The target was the Hpt domain-containing protein from the Telluria group.

Target sequence: MNASALSEFERLLGDETSPWFEYNLEMASESLSAFVSEDWRGLQSKVLSFSACVQERCAEAVGDFGSNDGVAALTTLLASSPYLDVAAIAASQLDDMEIELPLSLRGKLQQLLDQLMARHSTRAEDVQRLISHLC

Starting binder: SRKRLLIKNFQRFWDVYSKYFAKKGLPKPYSEAEALKLVLEAKNLPETLKKITRKVKDKQVLREGFAIFRKAFPEDFEGYTTEELVSNN

A model of the two together, with the target as the first chain:
């Protein structure tokens, strides 16, 4: 077993049978303070293999932690997750961090915006802001 | 700002609230937009949240919803205990 900071973070995210309350989010977020560059790279490479539930929790915790080191993982979830709710949460986190995403993501962001507007989600405004700041 | 922080915490709260109704197969009494407007215009945030959550019967779901806002806006919750907030549903 790898007793790395990444393994501990994954344990704290749990799975669909474990609870996800405010205290759980706080513990997962705080555990990211122990991440080194290798852990962030590892997370980015694994994040799409997580279940929908764990991808959501990951996006929440990485965004709550708020380090720019987490941008790659959040961008991967936004760009490539097959789950609308995961992409929407990742977009909201990146918007909150005021990240300027690359123009190559315009098509994906527009698709996400259309889907969120169709369900009247308040996260649509977060995506609009990301689109307006593409670079 | 207070408005930006309200929106951020509302989105997290709304995820919890929506999952409760989806799991129960029940319609939500407020749309997301309606609920956000109530939160942004609230003169008494705890009472507004009680109004929005009045159909939620699971006390743990209520505790988590209130915990999200209490952590971010502790002064708004002065004079309220968590048990007082969840007991009237």
């Amino acid at each position: 077993m790898n007793a790395s900071a990444l393994s501990e973070f994954e344990r704290l995210l749990g799975d669909e049978t474990s609870p996800w309350f405010e205290y759980n989010l706080e513990m997962a977020s705080e555990s990211l303070s122990a991440f080194v560059s290798e852990d962030w790279r590892g997370l980015q490479s694994k994040v799409l293999s997580f279940s929908a539930c764990v991808q959501e929790r990951c996006a929440e915790a990485v965004g709550d932690f708020g380090s720019n080191d987490g941008v790659a993982a959040l961008t991967t979830l936004l760009a490539s997750s097959p789950y609308l709710d995961v992409a929407a949460i990742a977009a909201s986190q990146l918007d909150d961090m005021e990240i300027e995403l690359p123009l190559s993501l315009r098509g994906k962001l527009q698709q996400l915006l259309d889907q969120l507007m169709a369900r009247h989600s308040t996260r649509a405004e977060d995506v609009q802001r990301l689109i307006s700041h593409l670079c | 700002s207070r408005k930006r922080l309200l929106i951020k915490n509302f989105q997290r709260f709304w995820d919890v609230y929506s999952k409760y109704f989806a799991k129960k197969g029940l319609p939500k009494p407020y749309s997301e937009a309606e609920a956000l407007k109530l939160v942004l215009e609230a003169k008494n945030l705890p009472e507004t949240l009680k109004k929005i959550t009045r159909k939620v019967k699971d006390k743990q779901v209520l505790r988590e919803g209130f915990a999200i806002f209490r952590k971010a806006f502790p002064e708004d919750f002065e004079g309220y205990t968590t048990e007082e907030l969840v007991s009237n549903n």

All structures and effects on binding described here were computed, not measured.

## Candidate 1: Lys8Gln/Glu64Asp

With Lys8Gln/Glu64Asp in the binder, predicted binding fell sharply. Lys8, on helix 1, had formed a salt bridge with the target's Asp96, while Glu64, on helix 4, had rested against the target's Phe21. The variant could not be placed reliably. Losing the lysine's charge was a plausible cause, but the shorter acid could not be ruled out.

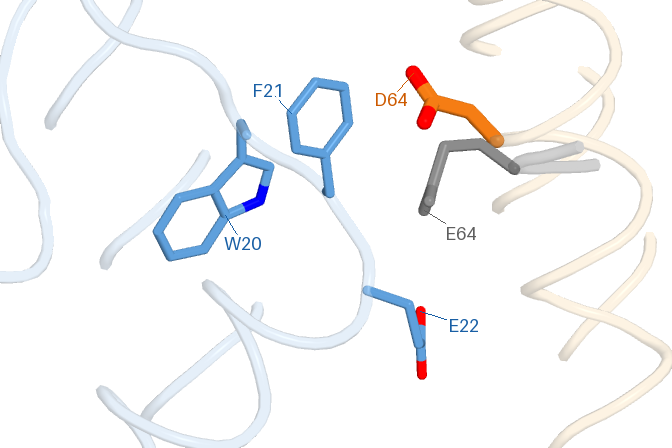
Glu64Asp near the target's Trp20, Phe21 and Glu22, with the old side chain gray, the new one orange and target residues blue. Each close-up shows one of several predicted models, with close polar atoms joined by dashes; the text counts only contacts that most of the models share.

## Candidate 2: Arg4Gln/Glu32Tyr

Arg4Gln/Glu32Tyr gave a severely compromised predicted affinity. Arg4, on helix 1, had paired with the target's Asp95, Asp96 and Asp126. Glu32, on helix 2, had hydrogen-bonded to the side chain and backbone of the target's Thr122. No dependable pose emerged, and either neutralizing the arginine or putting a bulky ring in that polar site could have been responsible.

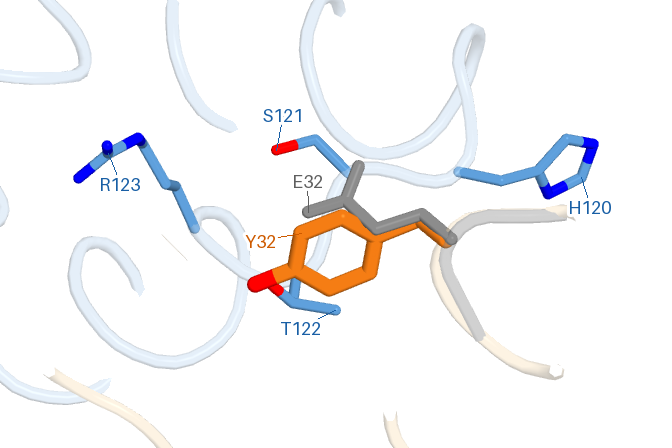
Glu32Tyr, overlaid on the earlier pose, near target residues His120 to Arg123.

## Candidate 3: Lys8Glu/Arg12His

The Lys8Glu/Arg12His binder was predicted to perform far below the running best, still the starting design. These helix 1 residues had formed salt bridges with the target's Asp96 and Glu22, respectively. The model found no convincing arrangement for the variant. Glutamate would be expected to repel Asp96, and histidine, short and mostly neutral, is a poor substitute for arginine.

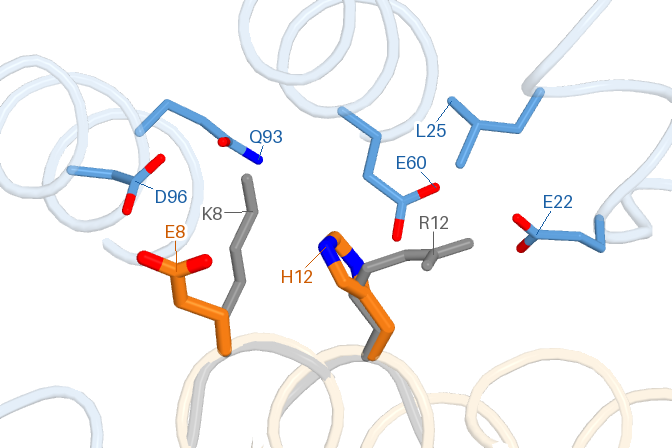
Lys8Glu/Arg12His, overlaid on the earlier pose, with the target's Glu22, Leu25 and Asp96.

## Candidate 4: Arg12Tyr/Glu64Phe

The Arg12Tyr/Glu64Phe variant was predicted to associate less readily than the running best. Position 12 gave up its salt bridge to the target's Glu22, instead lying against the target's Glu60 and hydrogen-bonding to Gln93. Phe64 touched both Phe21 and Glu22 on the target. The new contacts may not have repaid the lost charge pair, though neither mutation was tested alone.

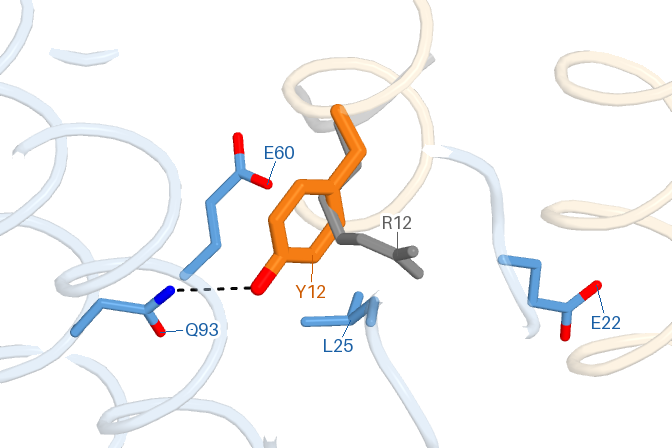
Arg12Tyr among the target's Glu22, Leu25, Glu60 and Gln93.

## Candidate 5: Gln60Glu

With Gln60Glu in place, predicted binding stayed about level. The binder's Gln60, on helix 4, had packed against the target's Phe21, and the similarly sized glutamate only grazed that ring. This contact seemed to tolerate some loosening. The mutation was not kept.

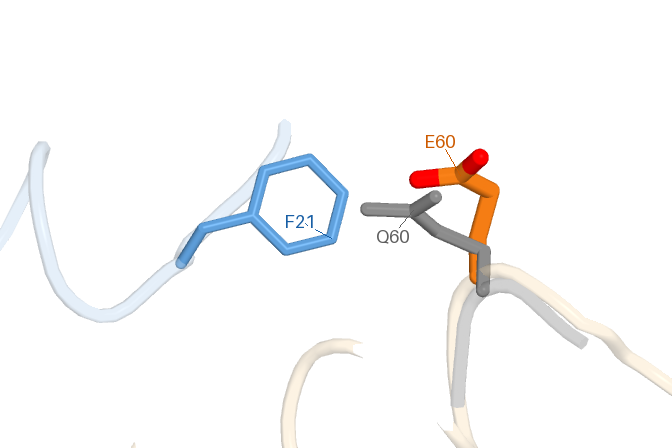
Gln60Glu beside the target's Phe21.

## Candidate 6: Ile7Arg/Ala33Glu

Introduced into the binder, Ile7Arg/Ala33Glu improved the predicted affinity. Neither original residue had made steady contact with the target. Arg7 now reached from helix 1 to form salt bridges with the target's Glu125 and Asp126 and a hydrogen bond to the Thr122 backbone, despite the like charge of Arg129 nearby. Glu33, on helix 2, only brushed the target's His120.

A long, positive side chain suits that acidic patch, so arginine looked the likelier contributor, although the two were not separated. Both were carried forward in the new running best.

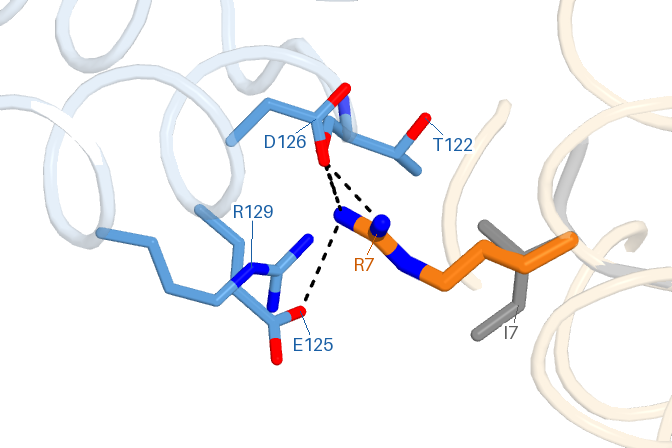
Ile7Arg with the target's Thr122, Glu125, Asp126 and Arg129.

## Candidate 7: Phe10Ile/Gln11Glu

Phe10Ile/Gln11Glu fell far short of the running best in the predictions. On helix 1, Phe10 had only skimmed the target's Thr122, but Gln11 had hydrogen-bonded to Thr122 and Asp126 and leaned on Arg123. The variant had no trustworthy pose. Glutamate lacks glutamine's hydrogen-bond donor and would put a negative charge beside Asp126, while losing the phenylalanine might have disturbed the binder's own packing.

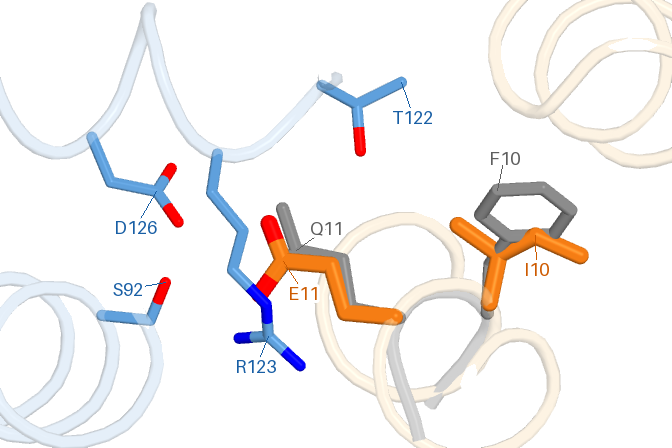
Phe10Ile/Gln11Glu, overlaid on the earlier pose, near the target's Thr122, Arg123 and Asp126.

## Candidate 8: Arg4Gln/Lys71Ile

With Arg4Gln/Lys71Ile, the binder was expected to associate far less readily. In the running best, Arg4 had hydrogen-bonded to the backbone of the target's Asp95. Lys71, on helix 4, had lain against the target's Glu22 and Glu26, pairing with the latter. The model could not settle on a complex, perhaps because two positive charges facing acidic surfaces had gone at once.

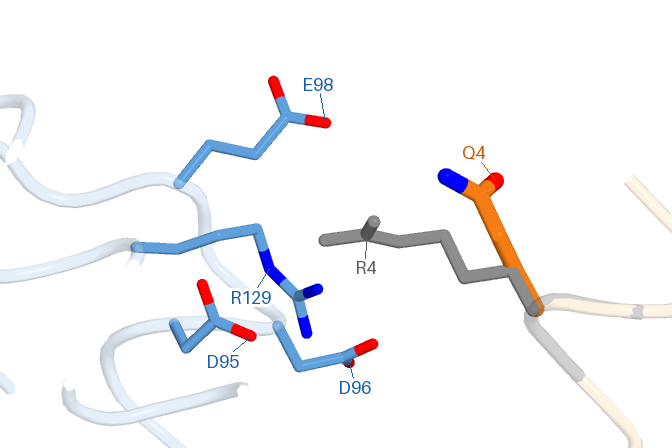
Arg4Gln, overlaid on the earlier pose, near the target's Asp95, Asp96, Glu98 and Arg129.

## Candidate 9: Arg4Lys

Arg4Lys left predicted binding roughly unchanged and was not adopted. The hydrogen bond to the target's Asp95 backbone gave way to a salt bridge with Glu98, and the close approach to Arg129 disappeared. Beside the two glutamine variants, this suggested that a positive charge here mattered more than its exact partner, though both of those carried a second mutation.

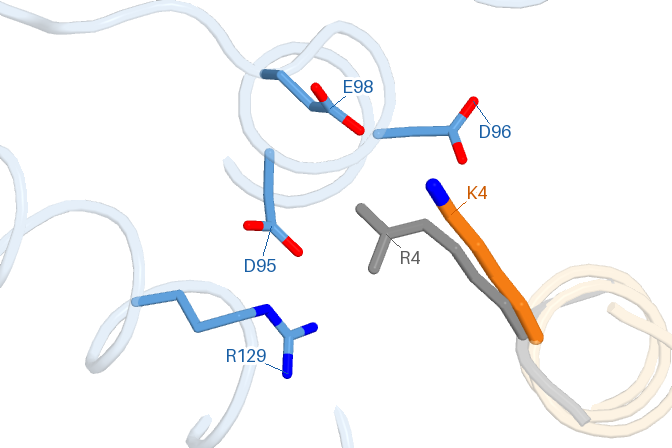
Arg4Lys with the target's Asp95, Asp96, Glu98 and Arg129.

## Candidate 10: Arg7Tyr/Glu64Tyr

Arg7Tyr/Glu64Tyr compromised the computed affinity. Tyr7 kept the hydrogen bond to the target's Thr122 backbone and made another to Asp126, but could not reproduce arginine's salt bridges to Glu125 and Asp126. Tyr64 packed against the target's Phe21 and Glu22, removing a like-charge pairing with the latter. That relief may have been too small to offset the lost ionic contacts.

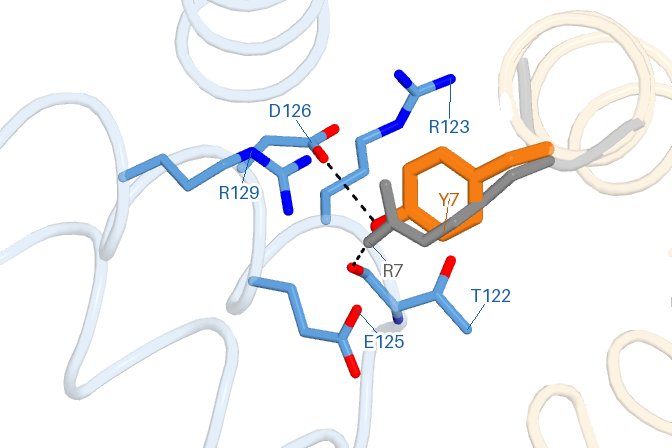
Arg7Tyr near the target's Thr122, Glu125, Asp126 and Arg129.

## Candidate 11: Gln60Glu/Glu64Asp

The Gln60Glu/Glu64Asp binder was predicted to outperform the running best and took its place. Both helix 4 positions still packed against the target's Phe21, and Asp64 added a hydrogen bond to the backbone of the target's Glu22.

Gln60Glu alone had been neutral in the starting design, which hinted that the shorter acid at 64, or the combination, made the difference. It also made Lys8Gln the stronger suspect in candidate 1.

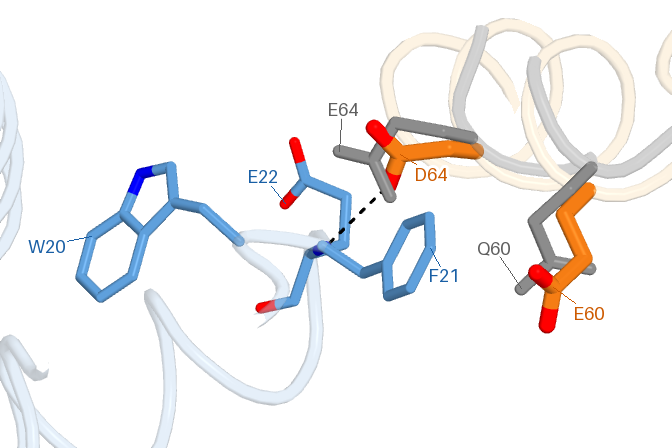
Gln60Glu/Glu64Asp beside the target's Trp20, Phe21 and Glu22.

## Candidate 12: Glu33Gln/Asp64Ile

The Glu33Gln/Asp64Ile variant was predicted to associate about as readily as the running best, which was retained. Gln33 lightly touched the target's Ser121 and Thr122 as well as His120. Ile64 lost the backbone hydrogen bond but stayed against the target's Phe21. Hydrophobic contact with the ring may have compensated, so the bond did not appear essential.

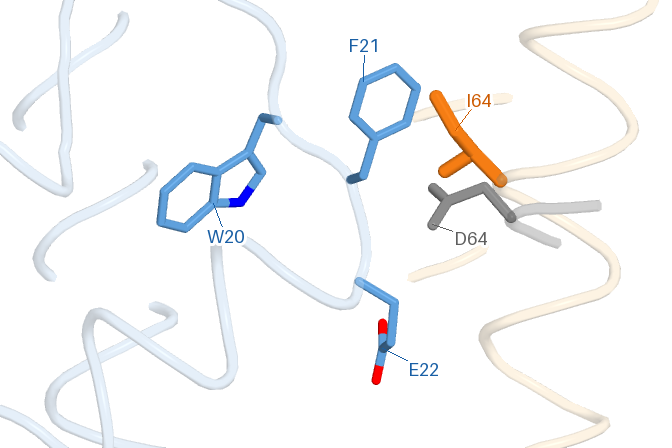
Asp64Ile near the target's Trp20, Phe21 and Glu22.

## Candidate 13: Glu32Ile/Leu36Ala

With Glu32Ile/Leu36Ala in place, predicted binding dropped steeply. Both helix 2 residues had packed against the target's Thr122, with Glu32 also supplying hydrogen bonds and touching Ser121. No reliable pose remained. An isoleucine side chain cannot make those bonds and alanine offers little surface, so the pair probably undid this helix's hold on Thr122.

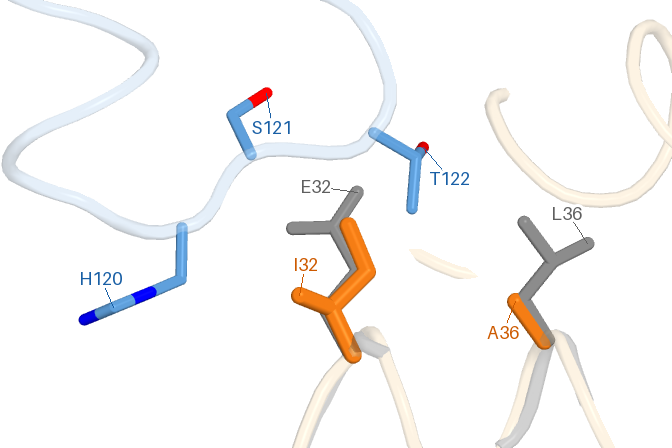
Glu32Ile/Leu36Ala, overlaid on the earlier pose, near the target's His120, Ser121 and Thr122.

## Candidate 14: Lys8Arg/Asp64Tyr

Lys8Arg/Asp64Tyr lowered the modelled affinity. Where Lys8 had paired only with the target's Asp96, Arg8 also reached Asp95, Asp126 and the Ser92 backbone, but came close to the positive Arg129. Tyr64 lay against the target's Phe21 and Glu22 without aspartate's backbone hydrogen bond. Repulsion from Arg129 or the bulky ring could have outweighed the extra salt bridges, but the contacts did not settle it.

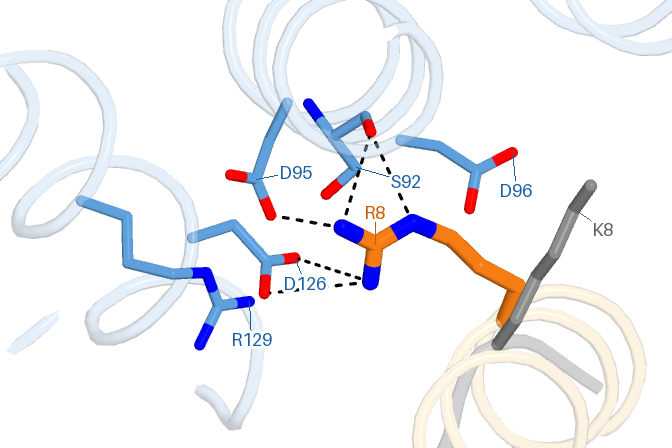
Lys8Arg among the target's Ser92, Asp95, Asp96, Asp126 and Arg129.

## Candidate 15: Arg7Tyr/Ile68Lys

In the predictions, Arg7Tyr/Ile68Lys underperformed the running best. Tyr7 again hydrogen-bonded to the target's Thr122 backbone and Asp126, giving up the salt bridge to Glu125. On helix 4, Lys68 turned isoleucine's faint contact with the target's Glu22 into a salt bridge. A second decline involving Tyr7, with a different partner mutation, supported a preference for arginine there.

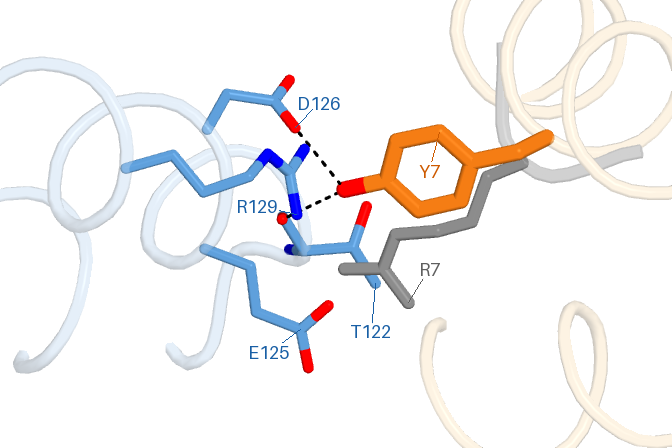
Arg7Tyr beside the target's Thr122, Glu125, Asp126 and Arg129.

## Candidate 16: Arg12Val/Asp64Val

The Arg12Val/Asp64Val variant was expected to associate much less readily than the running best. Arg12 had paired with the target's Glu22 and packed against Leu25, while Asp64 had engaged Phe21 and the Glu22 backbone. The variant's position on the target was unresolved. Since the similar isoleucine had been tolerated at 64, losing the reach and charge of Arg12 seemed the likelier cause.

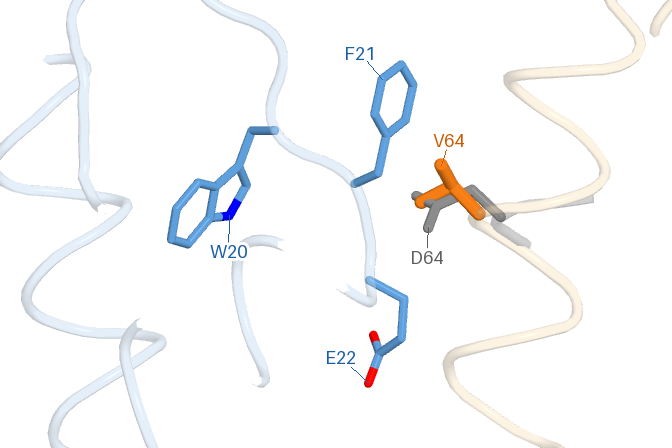
Asp64Val near the target's Trp20, Phe21 and Glu22.

## Candidate 17: Arg7Ile/Asp64Glu

With Arg7Ile/Asp64Glu restoring two starting residues, predicted binding fell. Ile7 made no lasting contact, forfeiting arginine's links to the target's Thr122 and Glu125. Glu64 kept both the Phe21 packing and the hydrogen bond to the target's Glu22 backbone. The binder's Arg4 also lost a hydrogen bond to the target's Asp96 backbone. The visible losses lay on helix 1, though the longer acid could have contributed.

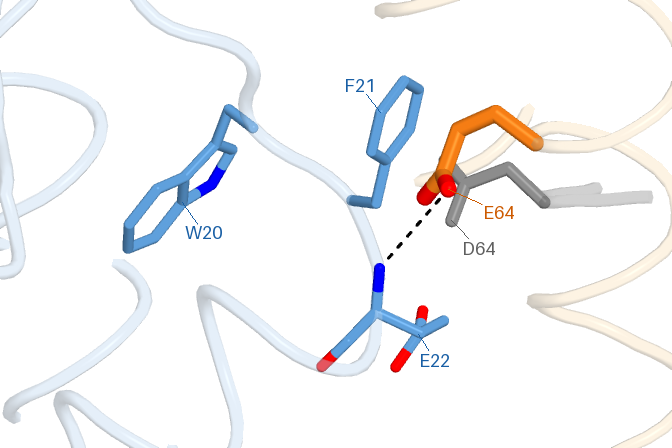
Asp64Glu with the target's Trp20, Phe21 and Glu22.

## Candidate 18: Leu36Phe

Introduced alone, Leu36Phe improved the predicted affinity and gave a new running best. Phenylalanine packed against the target's Thr122 as leucine had, and the binder's Arg4 lost its hydrogen bond to the target's Asp96 backbone. No new contact explained the gain, but the broader ring may have covered the threonine more fully.

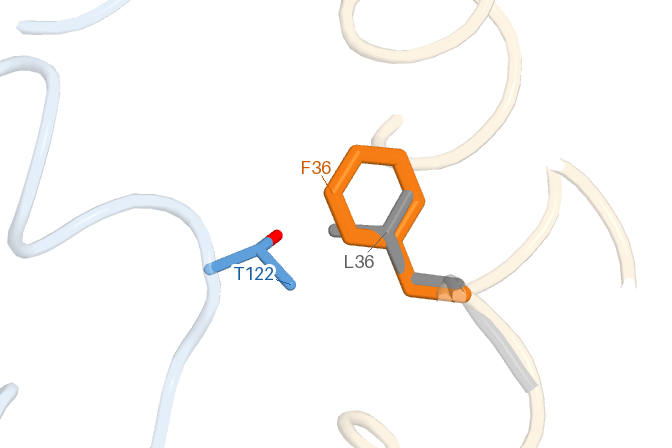
Leu36Phe against the target's Thr122.

## Candidate 19: Lys51Glu/Asp64Glu

The Lys51Glu/Asp64Glu binder was predicted to underperform the running best. Position 51, on helix 3, had no steady target contact with either residue. Glu64 reproduced aspartate's contacts with the target's Phe21 and Glu22, and the binder's Arg4 gained a salt bridge to the target's Glu98. These contacts did not account for the decline. Possibilities included a poorer fit for the longer acid, or a more negative binder facing an acidic surface.

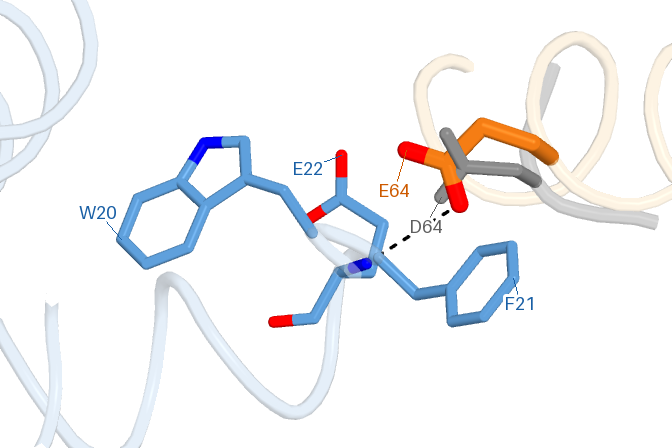
Asp64Glu beside the target's Trp20, Phe21 and Glu22.

## The final design

The best design overall was candidate 18, carrying Ile7Arg/Ala33Glu/Leu36Phe/Gln60Glu/Glu64Asp. It was predicted to bind far better than the starting design, with a confidently modelled interface.

Final binder: SRKRLLRKNFQRFWDVYSKYFAKKGLPKPYSEEEAFKLVLEAKNLPETLKKITRKVKDKEVLRDGFAIFRKAFPEDFEGYTTEELVSNN

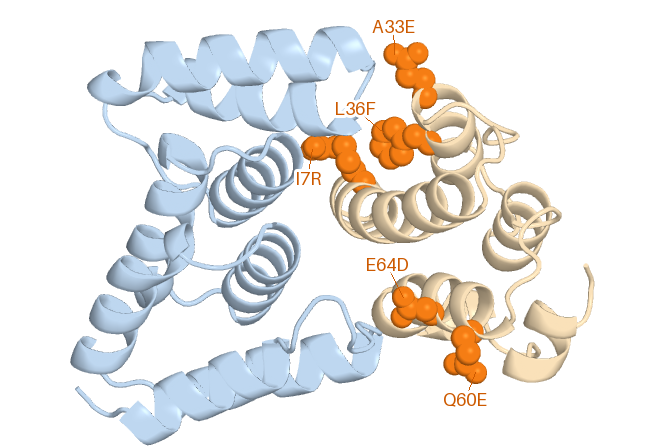
The final complex, with the target pale blue, the binder pale orange and side chains that differ from the start as orange spheres.

## What this target wanted

The predictions favored long, positive side chains facing the target's acids. In the final model, the binder's Arg4 and Lys8 paired with Asp96, Arg12 with Glu22, and Lys71 with Glu22 and Glu26. The binder's Arg7 lay against the target's Glu125, and lysine served about as well as arginine at position 4. Two untested binder residues added salt bridges, Asp15 to Arg123 and Lys19 to Glu56.

Around the target's Thr122, the predictions favored hydrogen bonding from the binder's Gln11 and Glu32, with a large hydrophobic residue at 36, where phenylalanine beat leucine. The target's Phe21 was best served by the binder's Glu60 and Asp64 together, although isoleucine at 64 was tolerated alongside Glu33Gln.

The changes to avoid were removing positive charge at binder positions 4, 7, 8, 12 or 71, replacing Gln11 or Glu32, shrinking residue 36, and putting an aromatic ring at 64. Each came paired with another mutation, so individual blame remained an inference. Extra contacts, even salt bridges, did not guarantee better predicted binding.